Shaping a minibinder for a GIY-YIG nuclease family protein

A glutamine at the end of a helix, able to both give and accept hydrogen bonds, stands beside a largely nonpolar patch on our target, a GIY-YIG nuclease family protein from Halocatena marina.

Target sequence: MEIKLPSDPTYRETARLLTESVEAEETYLYLLECERPNETVQTMIQRAESHSYYNTAPSWMEIALRAHHLVYVGQTENPIGRITTHAQGTDDAALFTRLFPPHAVRQLKRCDSRDDALRREALLRQRLNEAIEKLFAYSDLEGDENWFTTIDDSDTAGVVG

Starting minibinder, 63 residues long: MTRRERAVRFLMRFLYGVFKELIKNGQVTVEQVKKFFKEAGYTKDYPDKSKELIKALEEVEKQ

The predicted pose of the binder on its target:
Amino acid sequence: MEIKLPSDPTYRETARLLTESVEAEETYLYLLECERPNETVQTMIQRAESHSYYNTAPSWMEIALRAHHLVYVGQTENPIGRITTHAQGTDDAALFTRLFPPHAVRQLKRCDSRDDALRREALLRQRLNEAIEKLFAYSDLEGDENWFTTIDDSDTAGVVG
Amino acid sequence: MTRRERAVRFLMRFLYGVFKELIKNGQVTVEQVKKFFKEAGYTKDYPDKSKELIKALEEVEKQ
Repeated sequence: MEIKLPSDPTYRETARLLTESVEAEETYLYLLECERPNETVQTMIQRAESHSYYNTAPSWMEIALRAHHLVYVGQTENPIGRITTHAQGTDDAALFTRLFPPHAVRQLKRCDSRDDALRREALLRQRLNEAIEKLFAYSDLEGDENWFTTIDDSDTAGVVG
Repeated sequence: MTRRERAVRFLMRFLYGVFKELIKNGQVTVEQVKKFFKEAGYTKDYPDKSKELIKALEEVEKQ
């Protein structure tokens, strides 16, 4: 089954979703399409290295640079504020959107709970990466601790806790 | 235009689109948008773009 990126949601549809949450705090799943800068692979890798703690590019960088479409999947209780942060590219944004700035909101959906939003975030990322060739979908999910480091495998056998 | 400047332009278009629809639907007033822009820092960070956006929203509210 081929899944295509949905069209950019209309601003009316976005406003309706946000106004429907006025009576209760809601968690939202969002999908941003991001820009691949017109710069060399080497420049982009150097830029990624300068933002990482160990001066190493993330493991996903080469895959992202080969993709034709770059998307960021996230969840938030404050879509306007969070999308602002991604657009500004400050330290509070994800490294991904600092390297590949957003240019469109492709999806914004209300979720039943934060747990539902986290599950749908992971599922949407997985489905997009599986279903759409030459698209790289990224999210900052809890537990992705190795994305920003190069770790020599010094597996010391049975490290616990 | 830098890539970050393009992203800020995207942000302003997104904000305008959202608040235009909220104003049309009677959900917010321009005064509430002004307060939100001040509290969110848009007025400080993007004074000219915020002023232009608010002016455009005032015209929407009149209609």

Every structure and binding outcome here was computed, and none was measured.

At the start, the binder's first helix made most of the contacts. Its R4 reached the target backbone next to that glutamine, Q88, while its F10, L11 and F14 covered the patch around target I83, A87 and V105. The binder's second helix and the following loop met target I80, T84 and Q88. Each mutant was made from, and compared with, the best design so far, called the parent sequence.

1. L15I seemed to diminish predicted affinity sharply. In the binder's first helix, L15 had only grazed target I80, yet with isoleucine the binder could not be placed reliably. Branching next to the backbone may have suited the helix less well, but that faint contact does not explain the loss.

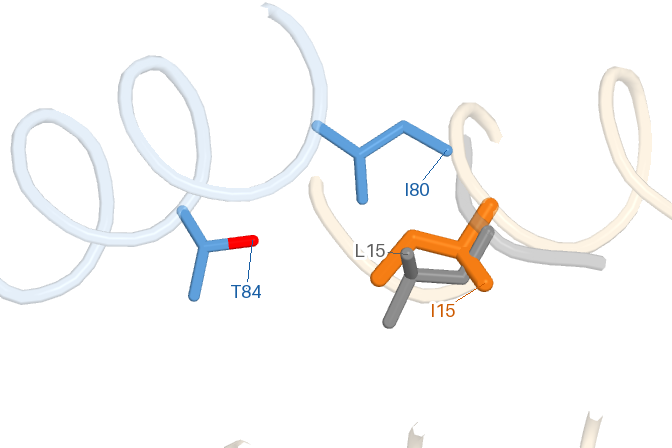
L15I beside target I80 and T84, with the old side chain in gray, the new one in orange and target residues in blue. In every panel, a dashed line is a polar contact in that particular model; only those that persist from model to model count as bonds in the text.

2. Within the binder, Y42F increased predicted affinity for the target and joined the parent sequence. The loop tyrosine had rested on target T84 and hydrogen-bonded to it, whereas phenylalanine merely brushed target Q88. Binder Y46 also lost its hydrogen bond to Q88. In exchange, binder V18 and F19 reached target I80, and binder F36 reached target G81, so removing the hydroxyl may have let nonpolar surfaces settle together elsewhere.

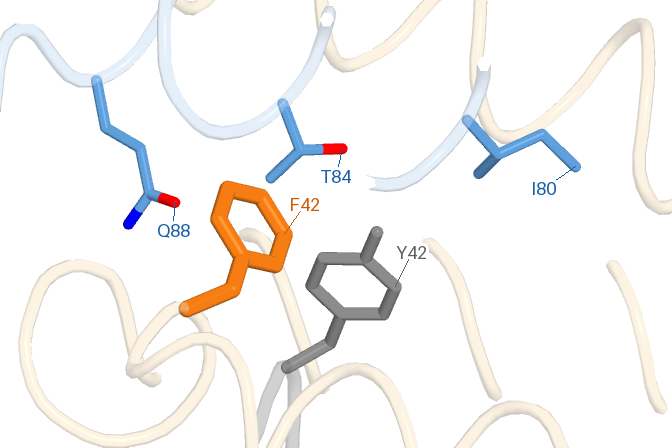
Y42F with target I80, T84 and Q88.

3. The mutant F10D+F14Y was classed as strongly affinity-reducing in the prediction. Both first-helix phenylalanines had touched target I83 and V105, with F10 also covering target A87 and P102 through A104. No dependable binding arrangement remained. Burying a charged aspartate was probably costly, though the two swaps' effects could not be separated.

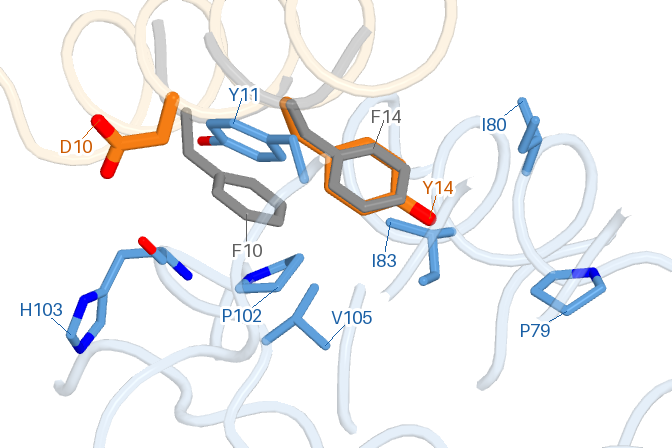
F10D+F14Y laid onto the parent's pose, near target Y11, I80, I83, P102, H103 and V105.

4. R4M appeared to cut modelled affinity severely. Binder R4 had hydrogen-bonded to the backbone of target H86, A87, T97 and R98 while lying against Q88 and P101. Methionine, whose side chain cannot donate such bonds, held no lasting contact. A new contact between binder F14 and target I80 evidently did not compensate.

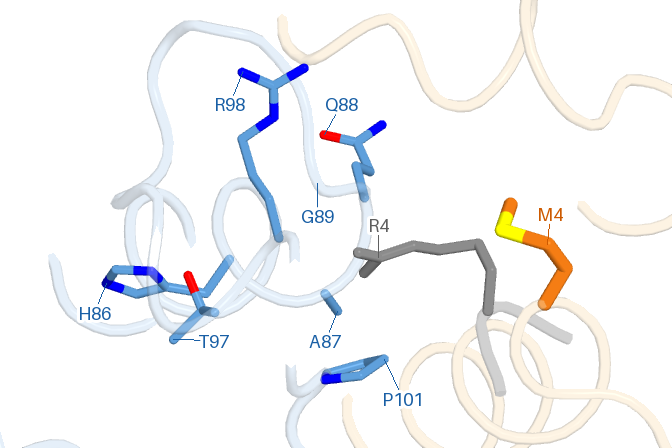
R4M among target H86, A87, Q88, T97, R98 and P101.

5. The binder's F10T swap greatly decreased its predicted affinity. The ring had spanned target I83, A87 and P102 through V105, and with threonine no convincing complex emerged. Since this swap added no charge, losing the broad nonpolar surface was probably damaging enough by itself.

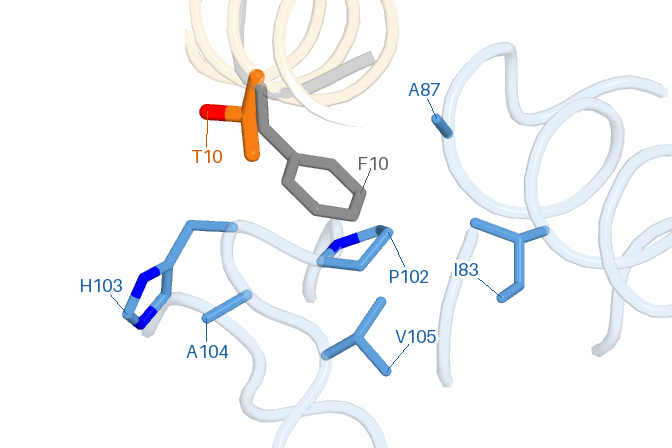
F10T laid onto the parent's pose, with target I83, A87 and P102 through V105.

6. For L22F, the computed verdict was a large loss of affinity. Late in the first helix, binder L22 had sat against target A15, and the mutant found no clear seat on the target. A rigid ring may have been too bulky for this meeting of helices.

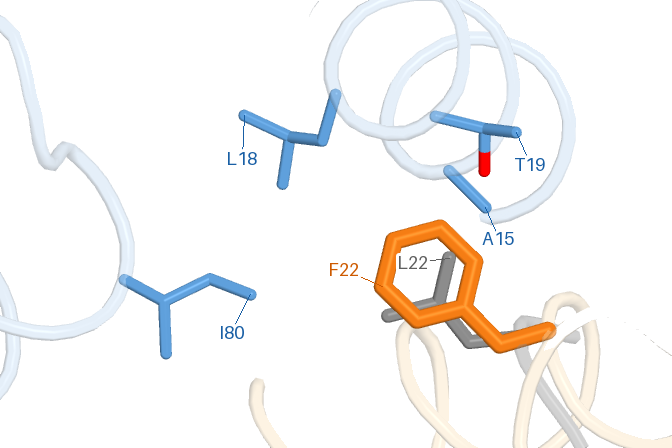
L22F near target A15, L18, T19 and I80.

7. A7T+E21L seemed to weaken predicted binding greatly. Binder A7 had skimmed target A87, P101 and P102, and threonine hydrogen-bonded to the A87 backbone. Farther along the helix, binder position 21 traded target Y11 and R12 for A15. The binder shifted, and its R4 lost both the backbone bonds to target H86 and A87 and the contact with Q88. That disruption probably outweighed the new bond, but neither swap could be blamed alone.

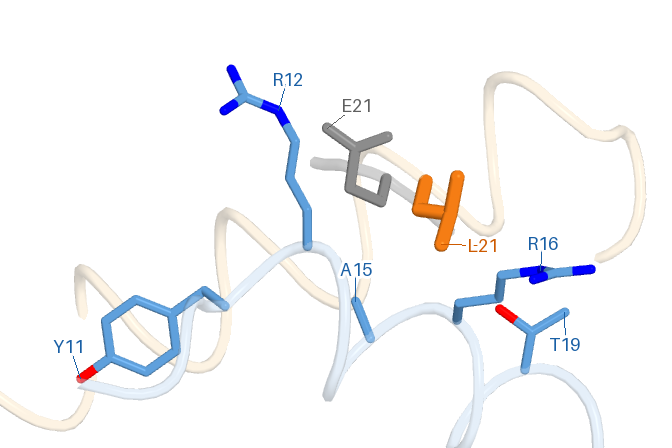
E21L with target Y11, R12, A15, R16 and T19.

8. Within the binder, E21D steeply decreased expected affinity. Glutamate had lain against target Y11 and R12, while aspartate left the binder's placement uncertain. The charge was unchanged, which suggested that side-chain reach, or glutamate's greater liking for helices, mattered.

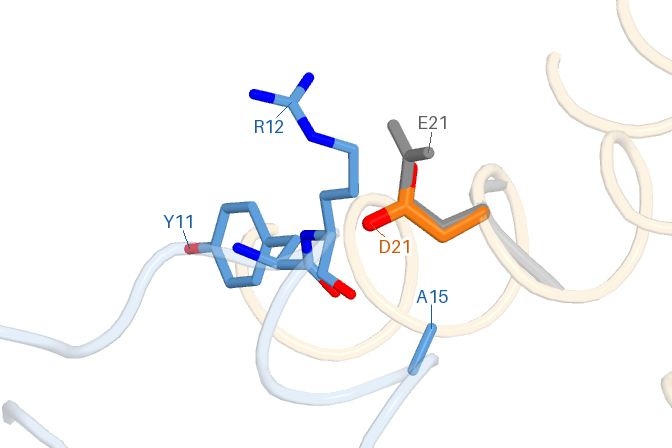
E21D laid onto the parent's pose, beside target Y11, R12 and A15.

9. The prediction classed R4K as strongly affinity-reducing. Lysine kept the positive charge, but the binder no longer docked with any certainty. Together with the methionine result, this suggested that the backbone of target H86, A87, T97 and R98 called for arginine's flat guanidinium group, which donates hydrogen bonds across a wider span.

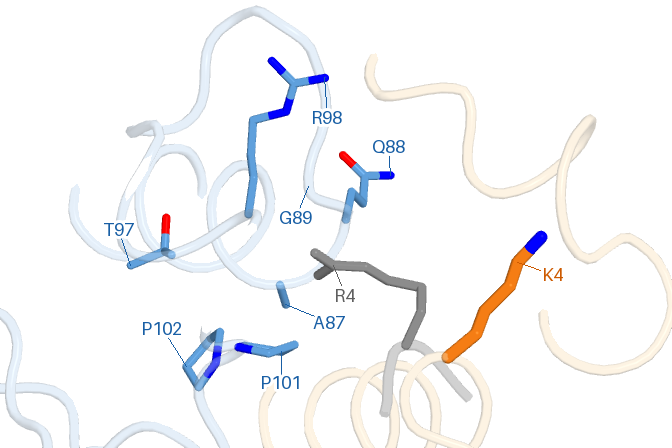
R4K among target A87, Q88, T97, R98 and P101.

10. G17S appeared to diminish computed affinity greatly. The binder's first-helix glycine had scarcely met target Y11, and serine pressed against it. Binder F14 gained target T14, and the binder's A40 backbone bonded to target Q88, but binder E21 and L22 lost target Y11 and A15, respectively. Even a small side chain may have nudged this end of the helix away.

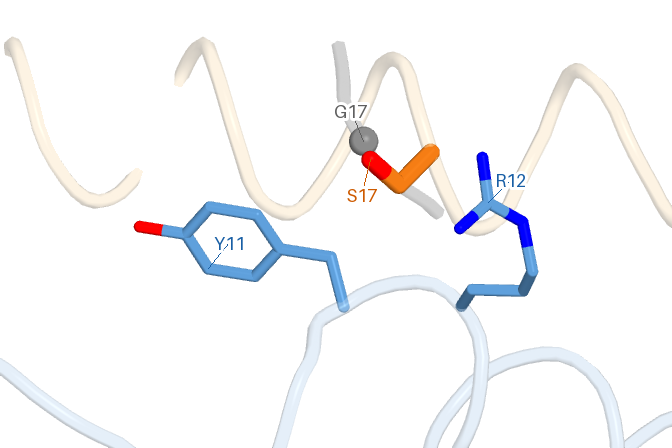
G17S beside target Y11 and R12.

11. The binder's Q27P swap left its predicted affinity about the same and was not carried forward. Glutamine and proline both leaned on target T19 from the loop after the first helix. That contact apparently had no need of an amide, and the loop seemed to tolerate proline's stiffness.

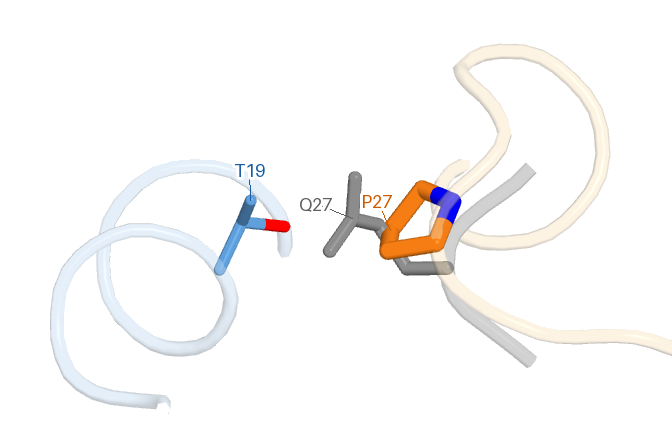
Q27P next to target T19.

12. The mutant F14E came out as strongly affinity-reducing in the prediction. Binder F14 had nestled against target I83 and V105, and glutamate yielded no trustworthy complex. Those hydrocarbon side chains offer nothing to a carboxylate stripped of water, a likely reason for the loss.

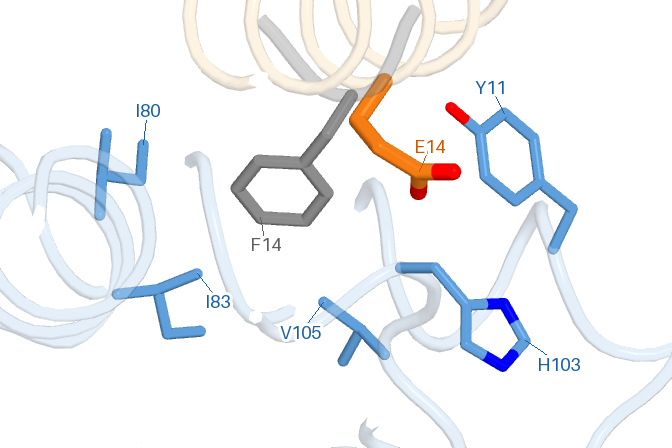
F14E with target Y11, I80, I83, H103 and V105.

13. G17Y seemed to lower modelled affinity drastically. Tyrosine leaned on target Y11, which glycine had hardly reached. As with serine, binder F14 and A40 gained contacts while binder E21 and L22 lost target Y11 and A15. Binder V18 also slid from target T14 to L18. Similar losses from such different side chains suggested that position 17 needed to leave room.

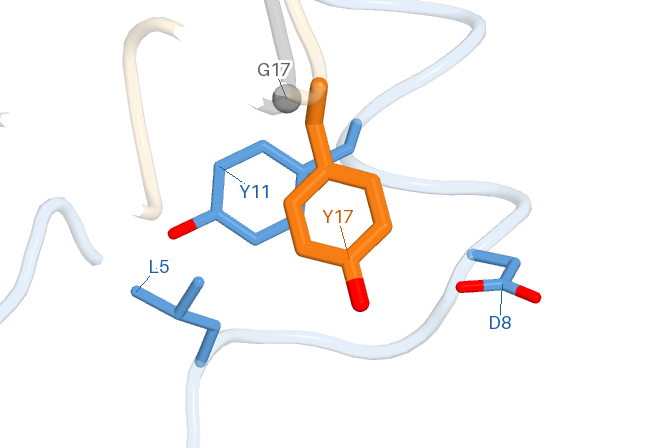
G17Y near target L5, D8 and Y11.

14. Within the binder, R3Y increased predicted affinity and joined Y42F in the parent sequence. Early in the first helix, arginine had touched target E35, P37 and P101, formed a salt bridge with E39 and bonded to the L99 backbone, but it also lay against the positively charged target R47. Tyrosine kept P37 and P101 and hydrogen-bonded to R47, so relief of charge repulsion plausibly helped. Elsewhere, the binder's A40 backbone bonded to target Q88, and binder R4 lost its bond to target T97.

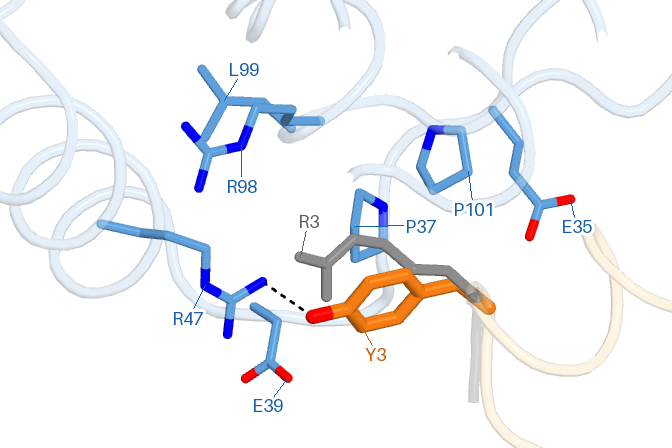
R3Y among target E35, P37, E39, R47, L99 and P101.

15. F42L+D45N was classed as affinity-enhancing in the prediction, and both swaps entered the parent sequence. Both binder loop positions had only brushed target Q88. Now leucine fitted against target T84 and Q88, and asparagine hydrogen-bonded to Q88. Binder A7, F14 and Y46 gained target A87, Y11 and Q88, respectively, while binder F10 lost target A87 and binder V18 lost target I80. A flexible nonpolar side chain and a neutral amide may have cradled the glutamine better, though neither was tested alone.

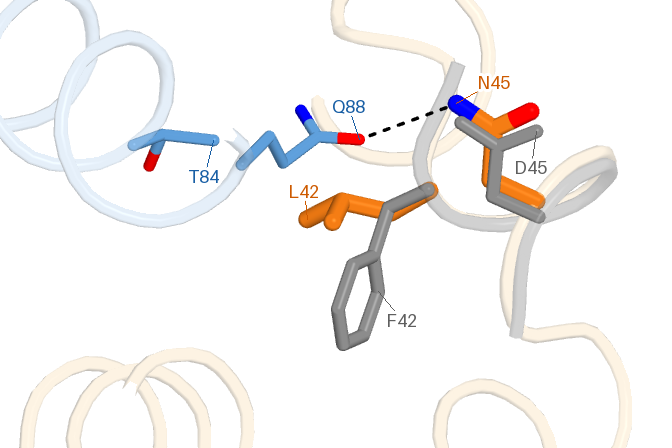
F42L+D45N with target T84 and Q88.

16. L11V+F14R appeared to reduce predicted affinity heavily. Binder L11 had covered target T84 and A87, and binder F14 had met target Y11, I83 and V105. The mutant had no well-defined position on the target. Valine's shorter reach, another charge on the nonpolar patch, or both could have been responsible.

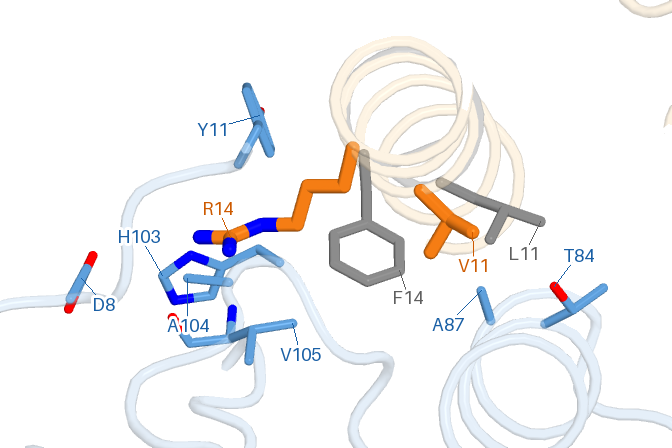
L11V+F14R laid onto the parent's pose, near target Y11, T84, A87 and V105.

The best design overall was mutant 15, which differed from the start by R3Y+Y42L+D45N. It was predicted to bind far better than the starting design, with a confidently modelled interface.

Final sequence: MTYRERAVRFLMRFLYGVFKELIKNGQVTVEQVKKFFKEAGLTKNYPDKSKELIKALEEVEKQ

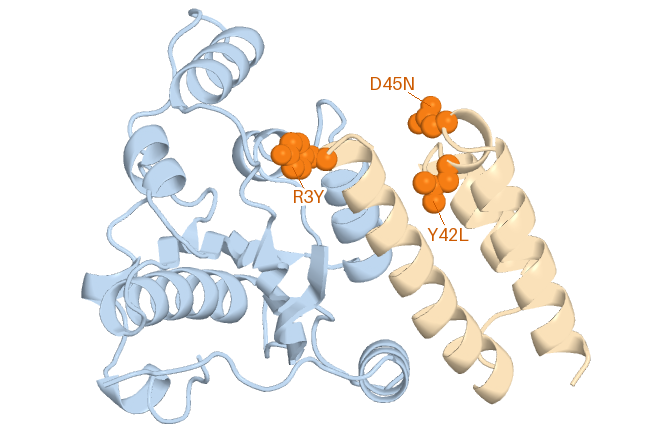
The whole final complex, with the target in pale blue, the binder in pale orange and the side chains changed by R3Y+Y42L+D45N as orange spheres.

For this target, the predictions favored an arginine at binder position 4, bonded in the final complex to the backbone of target H86, A87, T97 and R98. Neither lysine nor methionine could stand in. They also favored phenylalanines at binder positions 10 and 14 over target I83 and V105, with binder L11 alongside, although L11 was never changed alone. Farther along the binder's helix, they preferred glycine at 17, glutamate at 21 and leucines at 15 and 22.

The predicted gains lay around that core: a tyrosine at binder position 3 near target R47, and a nonpolar residue at binder position 42, best as leucine paired with asparagine at 45, around target T84 and Q88. The changes to avoid in the binder, by these predictions, were charged or small residues at 10, charge at 14, a side chain at 17, a bulky ring at 22, and even the mild-looking swaps L15I and E21D.